# Mutating a minibinder against a bacterial four helix bundle protein

The target, a four helix bundle protein from bacteria: MMDQAPGISRTLSRQLLRSGTSIGANVEEGQASQSRADFVAKYSIACKEARETHYWLRLLSASEIVPTEKLKDLLDEADQLVAILISIVKKCRANNRKGDTKLEA

The starting minibinder, 69 residues long: NLSAAEIPEKEMKKMKKLVKEVKKEKEKEKDGEEKEELELVLIAPKILERFFKRLAELMRLLSEIEKAQ

Modelled complex:
């Protein structure tokens, strides 16, 4: 792909693609994880990338380069994805084999 | 369980009733925490796949807009 149009929309597109695909890559690695700690680490990264993707989508929406109705579903799905990934990470930490390990207290 | 504000007793009763209905409807007593974790892990790939399809469509739209400058 050869592109030389430097612009805000191209910059946002590159950021969205990078952070968006990173979500999937980390979820895939987490699903192949063989330890709880590694699973939580990968899903925590996926969560971070999902929050970043959501930010770029909101910035794209504010730029009005794309009609808002075209972004509505994607913004909602990104928000849901963030919430799901947060919940997974929180439940995995709370389910530390129940009374097996108290990280701090 | 953040509970900066106390949950009114009425809301607590509603939540207890809802929990009982869900349990009676289809499930035996199970470790609810592990079941919820498993359900979330199974659902996440499906939502992610749908998200990627929509993201790909957006990337194509942005490419078309860029050409039309």
């Amino acid at each position: 792909m050869m592109d030389q149009a430097p612009g805000i929309s191209r910059t946002l597109s590159r950021q969205l693609l990078r952070s968006g695909t990173s979500i999937g890559a980390n979820v895939e690695e987490g699903q192949a994880s063989q330890s709880r700690a590694d699973f939580v680490a990968k899903y925590s990264i996926a969560c971070k990338e999902a929050r970043e993707t959501h930010y770029w989508l909101r910035l794209l929406s504010a730029s009005e380069i794309v009609p808002t109705e075209k972004l509505k579903d994607l913004l909602d799905e990104a928000d849901q994805l963030v919430a799901i990934l947060i919940s997974i990470v929180k439940k995995c930490r709370a389910n530390n084999r129940k009374g097996d390990t108290k990280l701090e207290a | 369980n953040l509970s900066a504000a106390e949950i009114p007793e009425k809301e607590m009763k509603k939540m207890k009733k809802l929990v009982k209905e869900v349990k009676k409807e289809k499930e035996k007593e199970k470790d609810g925490e592990e079941k919820e974790e498993l359900e979330l892990v199974l659902i996440a790939p499906k939502i992610l796949e749908r998200f990627f399809k929509r993201l790909a469509e957006l990337m194509r739209l942005l490419s078309e807009i860029e050409k039309a400058q």

The site is mostly helical. Its nonpolar stretch runs from target Leu60, Val66 and Leu74 through Leu81 to Ile84 and Ile88, bordered by charged residues such as Arg10, Asp73, Glu77 and Lys91. The binder lays its second helix along this surface. Nothing here has been assayed: all structures and effects on binding are a model's predictions.

Each design is made from, and compared with, the reference: the best design so far, initially the starting sequence.

## V41L and L62I

What happens when V41L and L62I swap aliphatic side chains in helix 2? The design comes out about level in the prediction, and the reference stays. Binder Val41 originally rests on target Phe39, and binder Leu62 on target Ser13, Leu60 and Val66. The model cannot place the mutant reliably, so the tie is weak evidence that either swap fits.

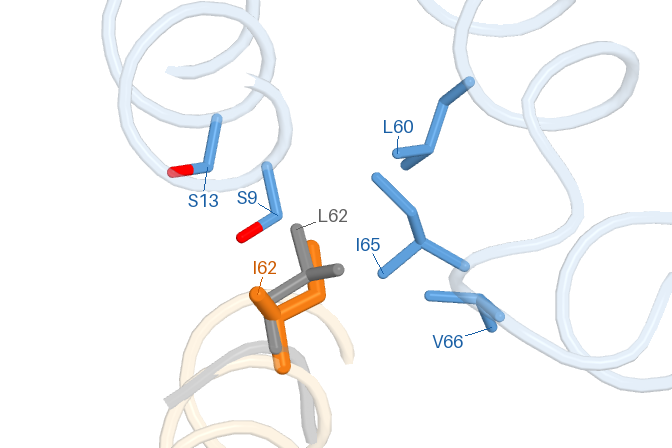
L62I, with the old side chain in gray, the new one in orange, and target Ser9, Ser13, Leu60, Ile65 and Val66 in blue. The close-ups each come from a single predicted structure, whose polar contacts are dashed; a bond that most other predictions lack is treated as absent in the text.

## R54A

What does R54A do by removing a positive charge from helix 2? Predicted stability is about unchanged, and the mutation is not kept. Binder Arg54 forms salt bridges with target Asp73 and Glu77, whereas alanine only grazes target Leu74. These bridges may contribute little overall, as often happens when water competes for the charges.

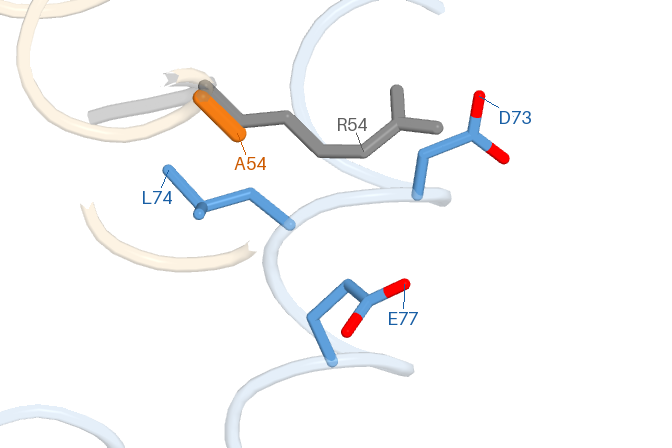
R54A beside target Asp73, Leu74 and Glu77.

## L18E

How does the design fare when L18E puts an acid into helix 1? It comes out ahead in the prediction and becomes the reference. Neither side chain makes a lasting contact with the target, but helix 2 gains packing: binder Leu40 and Ala44 against target Ile84, and binder Val41 against target Ile88. The benefit may therefore be indirect, through a shift in how the binder sits.

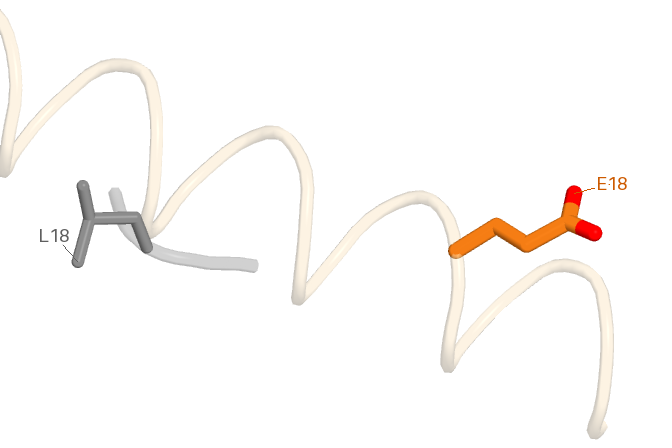
L18E, with the old binder laid onto the new pose and no target residue near enough to draw.

## L42Y

Does an aromatic ring in helix 2, from L42Y, make a difference? It is predicted to destabilize the complex and is dropped. Binder position 42 has no steady partner on the target before or after. However, binder Leu40 and Ala44 lose target Ile84, and binder Phe52 loses target Gly24, suggesting that the ring disturbs the helix's seating.

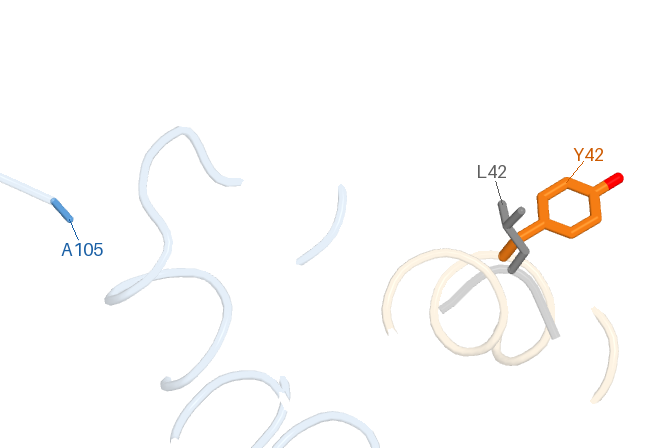
L42Y with target Ala105.

## E36K

What follows when E36K reverses a charge in helix 2? The design falls behind in the prediction, so glutamate stays. Binder Glu36 lies against target Lys91 and forms a salt bridge with it. The new lysine finds no lasting contact, plausibly because like charges repel, and binder Leu40 and Ala44 also leave target Ile84.

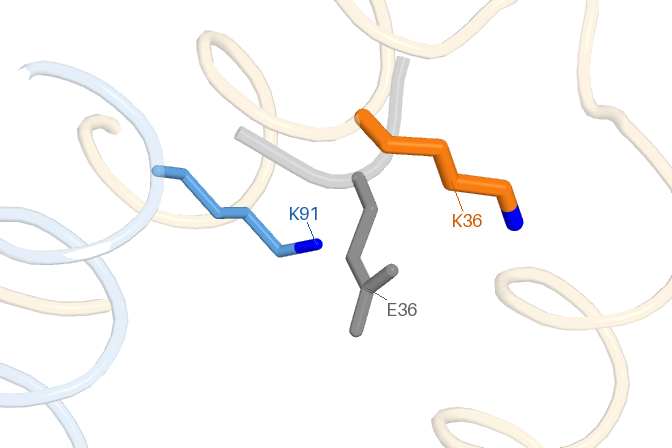
E36K beside target Lys91.

## L38F

How does the bulkier side chain of L38F affect helix 2? The model predicts a less stable complex, and the reference stands. Neither residue at binder position 38 steadily touches the target. Binder Val41 moves from target Ile88 to Phe39, while target Ile84 loses binder Ala44 and gains binder Ile7. This reshuffling does not clearly explain the result.

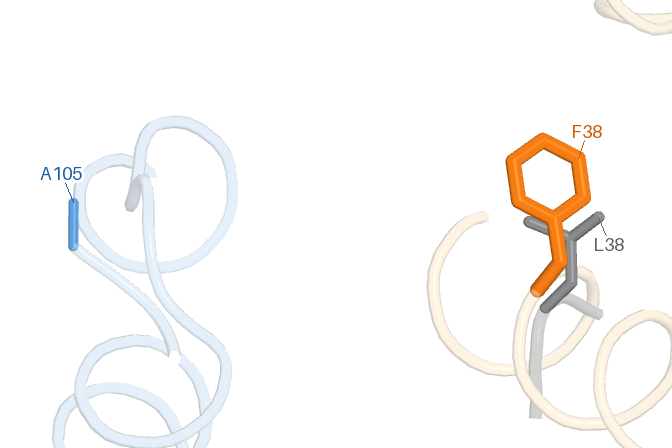
L38F with target Ala105.

## I43Y and L48K

What if I43Y and L48K bring a ring and a charge into helix 2? The pair comes out far behind in the prediction and is discarded. In the reference, binder Ile43 touches target Ile84, and binder Leu48 nestles among target Ile23, Gly24, Val27 and Leu81. The mutant has no dependable placement. Burying lysine in that nonpolar patch is probably costly, but this design cannot separate the two mutations.

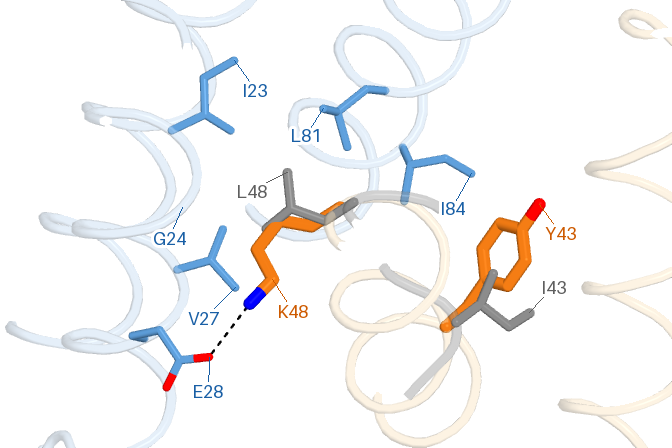
L48K and I43Y with target Ile23, Gly24, Val27, Glu28, Leu81 and Ile84.

## I43F

What does I43F, a ring at one of those positions, do alone? It is predicted to destabilize the complex, so isoleucine remains. Both side chains touch target Ile84, but with phenylalanine, binder Leu40 and Ala44 no longer do. The ring may crowd its neighbors away. New contacts from binder Val41 to target Phe39, and from binder Glu66 to target Ser9 and Arg10, apparently do not compensate.

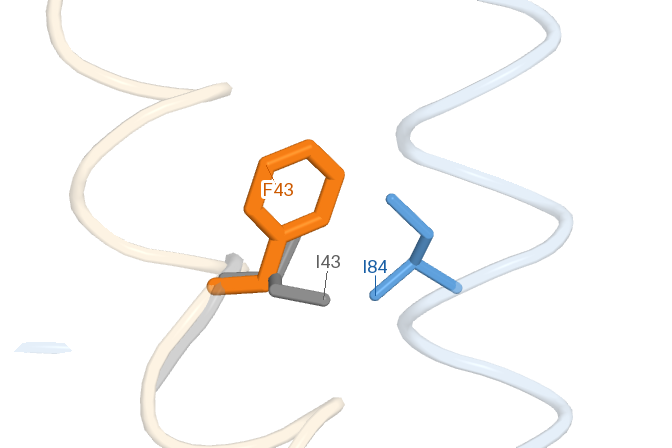
I43F beside target Ile84.

## L62Y

How does L62Y, near the end of helix 2, compare? The prediction puts it behind the reference, and it is not kept. Tyrosine retains leucine's contacts with target Ser13, Leu60 and Val66, reaches target Ile65 and hydrogen bonds to target Ser9. Yet binder Leu58, Leu61 and Ile65 lose target Leu60, Val66 and Ile65, respectively. The larger residue seems to gain its contacts at its neighbors' expense.

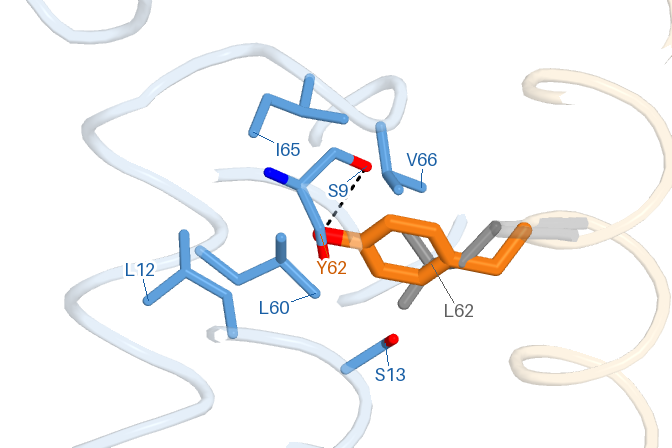
L62Y among target Ser9, Leu12, Ser13, Leu60, Ile65 and Val66.

## L61E and L62A

What comes of replacing adjacent helix 2 leucines through L61E and L62A? The pair is predicted to destabilize the complex greatly, and both leucines stay. Binder Leu61 and Leu62 normally share target Val66, with Leu62 also covering target Ser13 and Leu60. The model finds no convincing arrangement for the mutant. Lost nonpolar coverage is a likely cause, though each mutation's share is unknown.

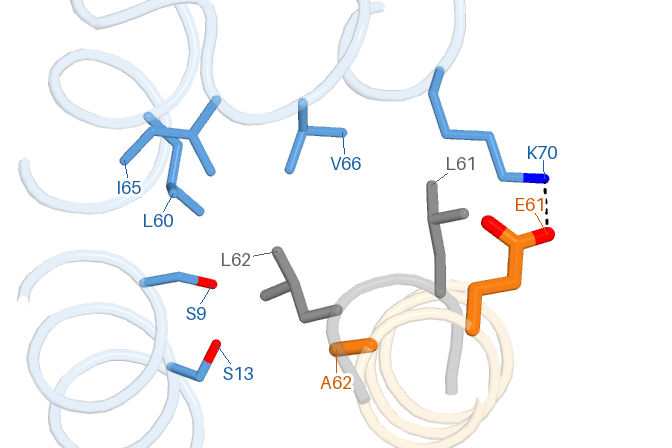
L62A and L61E with target Ser9, Ser13, Leu60, Ile65, Val66 and Lys70.

## E36A

What if E36A makes this helix 2 position small and neutral? The design comes out behind in the prediction and is set aside. Alanine only brushes target Lys91, the salt bridge is gone, and binder Ala44 loses target Ile84. Together with E36K, this suggests that the acid itself is useful, beyond simply avoiding repulsion.

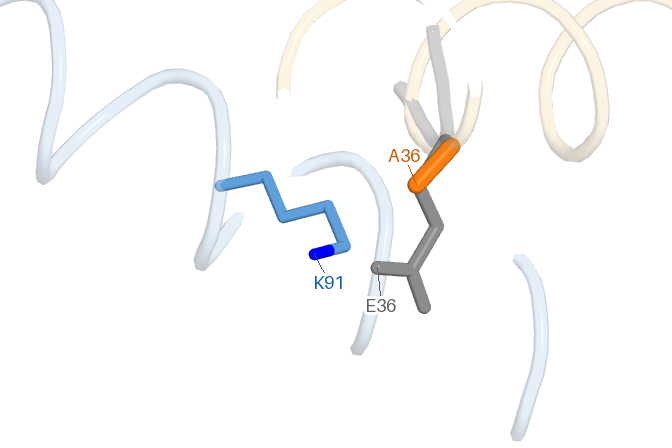
E36A beside target Lys91.

## F52Y

Does the hydroxyl that F52Y adds midway along helix 2 matter? It is predicted to stabilize the complex, and F52Y joins L18E in the reference. Binder Phe52 lies against target Gly24. Tyrosine spreads over target Gly20, Thr21 and Gly24 and hydrogen bonds to their backbone. Glycines leave a helix's backbone accessible, which plausibly suits a flat ring with a polar tip.

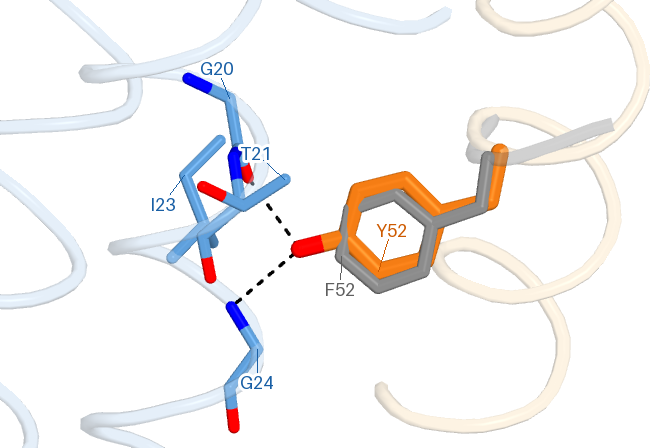
F52Y with target Gly20, Thr21, Ile23 and Gly24.

## M59Y

What does a tyrosine farther along helix 2, from M59Y, do? The prediction is roughly a tie, so methionine stays. Both residues touch target Ser13 and Leu16, and tyrosine adds packing on target Leu17 and hydrogen bonds to the backbone of Ser13 and Leu17. Binder Leu55 gains target Leu16, but binder Leu61 loses target Val66, and binder Leu62 loses target Ser13 and Leu60. Gains and losses may cancel.

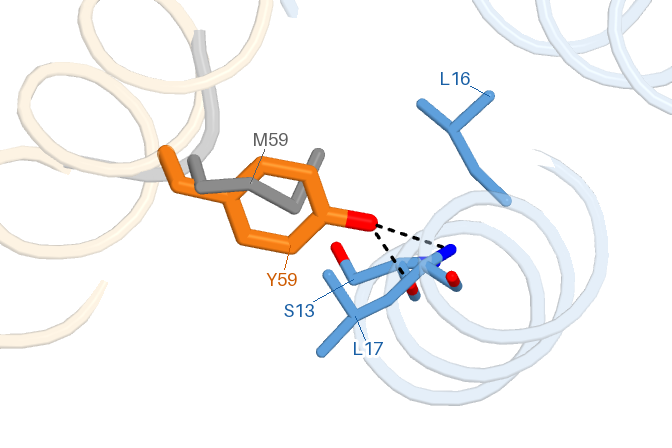
M59Y beside target Ser13, Leu16 and Leu17.

## E36V and L40Y

How do E36V and L40Y, a turn apart in helix 2, fare together? They come out far behind in the prediction, and neither is kept. Valine gives up the salt bridge to target Lys91. Tyrosine keeps leucine's contacts with target Ser87 and Ile88 but loses Ile84 and Lys91. Binder Glu33 also loses its bridge to target Lys98, and binder Val41 leaves target Ile88. Earlier designs implicate the missing acid, while tyrosine's own effect is not isolated.

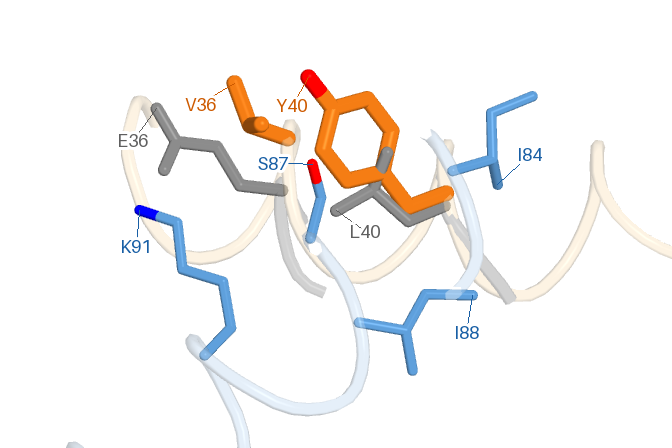
L40Y and E36V with target Ile84, Ser87, Ile88 and Lys91.

## F51Q and L61R

What happens when F51Q and L61R make two helix 2 positions polar? A large destabilization is predicted, and the reference is unchanged. Binder Phe51 sits among target Thr53, Leu74, Glu77, Ala78 and Leu81, while binder Leu61 touches target Val66 and Lys70. The mutant's placement is too uncertain to read. Losing the ring's packing could be responsible, as could bringing arginine near target Lys70.

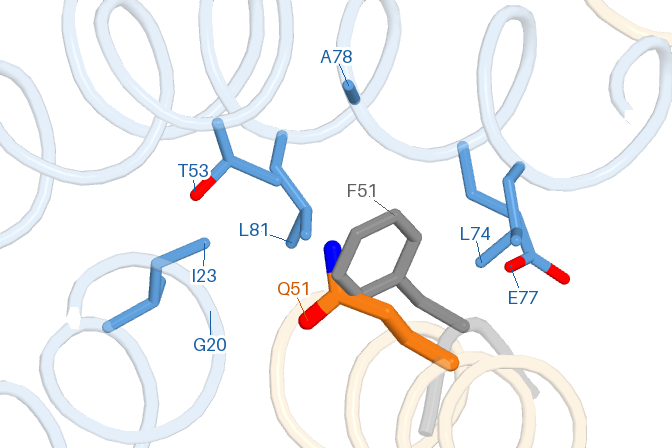
F51Q among target Gly20, Ile23, Thr53, Leu74, Glu77, Ala78 and Leu81.

## P45V and E66N

What is the effect of P45V within helix 2 and E66N at its end? The design comes out far ahead in the prediction and becomes the reference. Binder position 45 makes only glancing contact, with target Gln31 as proline and target Val27 as valine. Binder Asn66 still lies against target Arg10, but trades glutamate's salt bridge for a backbone hydrogen bond to it and a hydrogen bond to target Ser9.

In helix 1, binder Ile7 and Pro8 now reach target Leu17, and binder Glu11 reaches target Thr21. Meanwhile, binder Ile47 loses target Ile84, and binder Arg50 loses target Glu77 and Gln80. Proline interrupts helical hydrogen bonding, so replacing it may reseat both helices, but neither mutation can be credited alone.

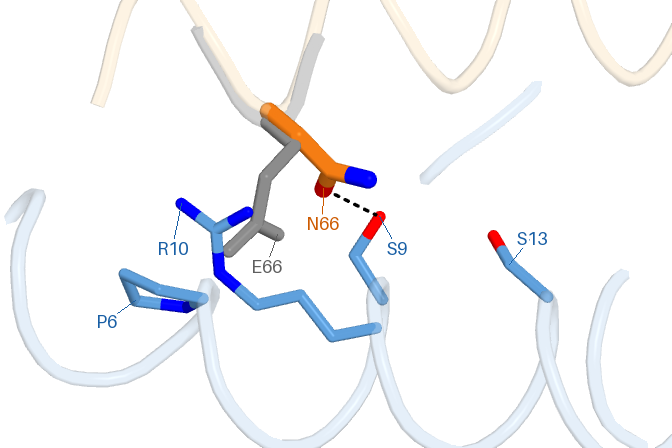
E66N with target Pro6, Ser9, Arg10 and Ser13.

## L18E, P45V, F52Y and E66N together

The best design overall, far ahead of the start in the prediction and with a confidently modelled interface: NLSAAEIPEKEMKKMKKEVKEVKKEKEKEKDGEEKEELELVLIAVKILERFYKRLAELMRLLSEINKAQ

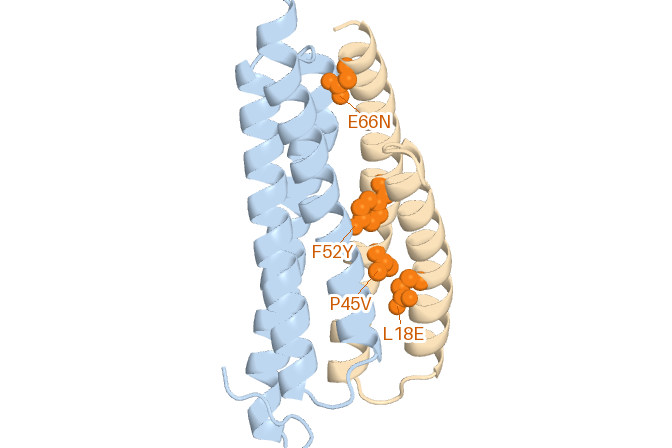
The whole final complex, with the target in pale blue, the binder in pale orange and the side chains changed from the start as orange spheres.

## What this target wants from a binder

The predictions favor a long nonpolar face on helix 2. Binder Leu40 and Ile43 cover target Ile84, binder Leu48 and Phe51 meet around target Leu81, and binder Leu58, Leu61 and Leu62 gather at target Val66. Much of the support comes from paired mutations, and for Leu58 from contacts alone.

Among polar contacts, they favor an acid at binder position 36 facing target Lys91, and tyrosine at 52 against the backbone around target Gly20 and Gly24. The salt bridges of binder Arg54 appear dispensable. Glutamate at binder position 18 is also favored, as is valine at 45 combined with asparagine at 66.

The predictions argue against the aromatic replacements tried at binder positions 38, 42, 43 and 62, and against combinations that put charges into the nonpolar face. Extra contacts made by one side chain need to be weighed against whatever its neighbors lose.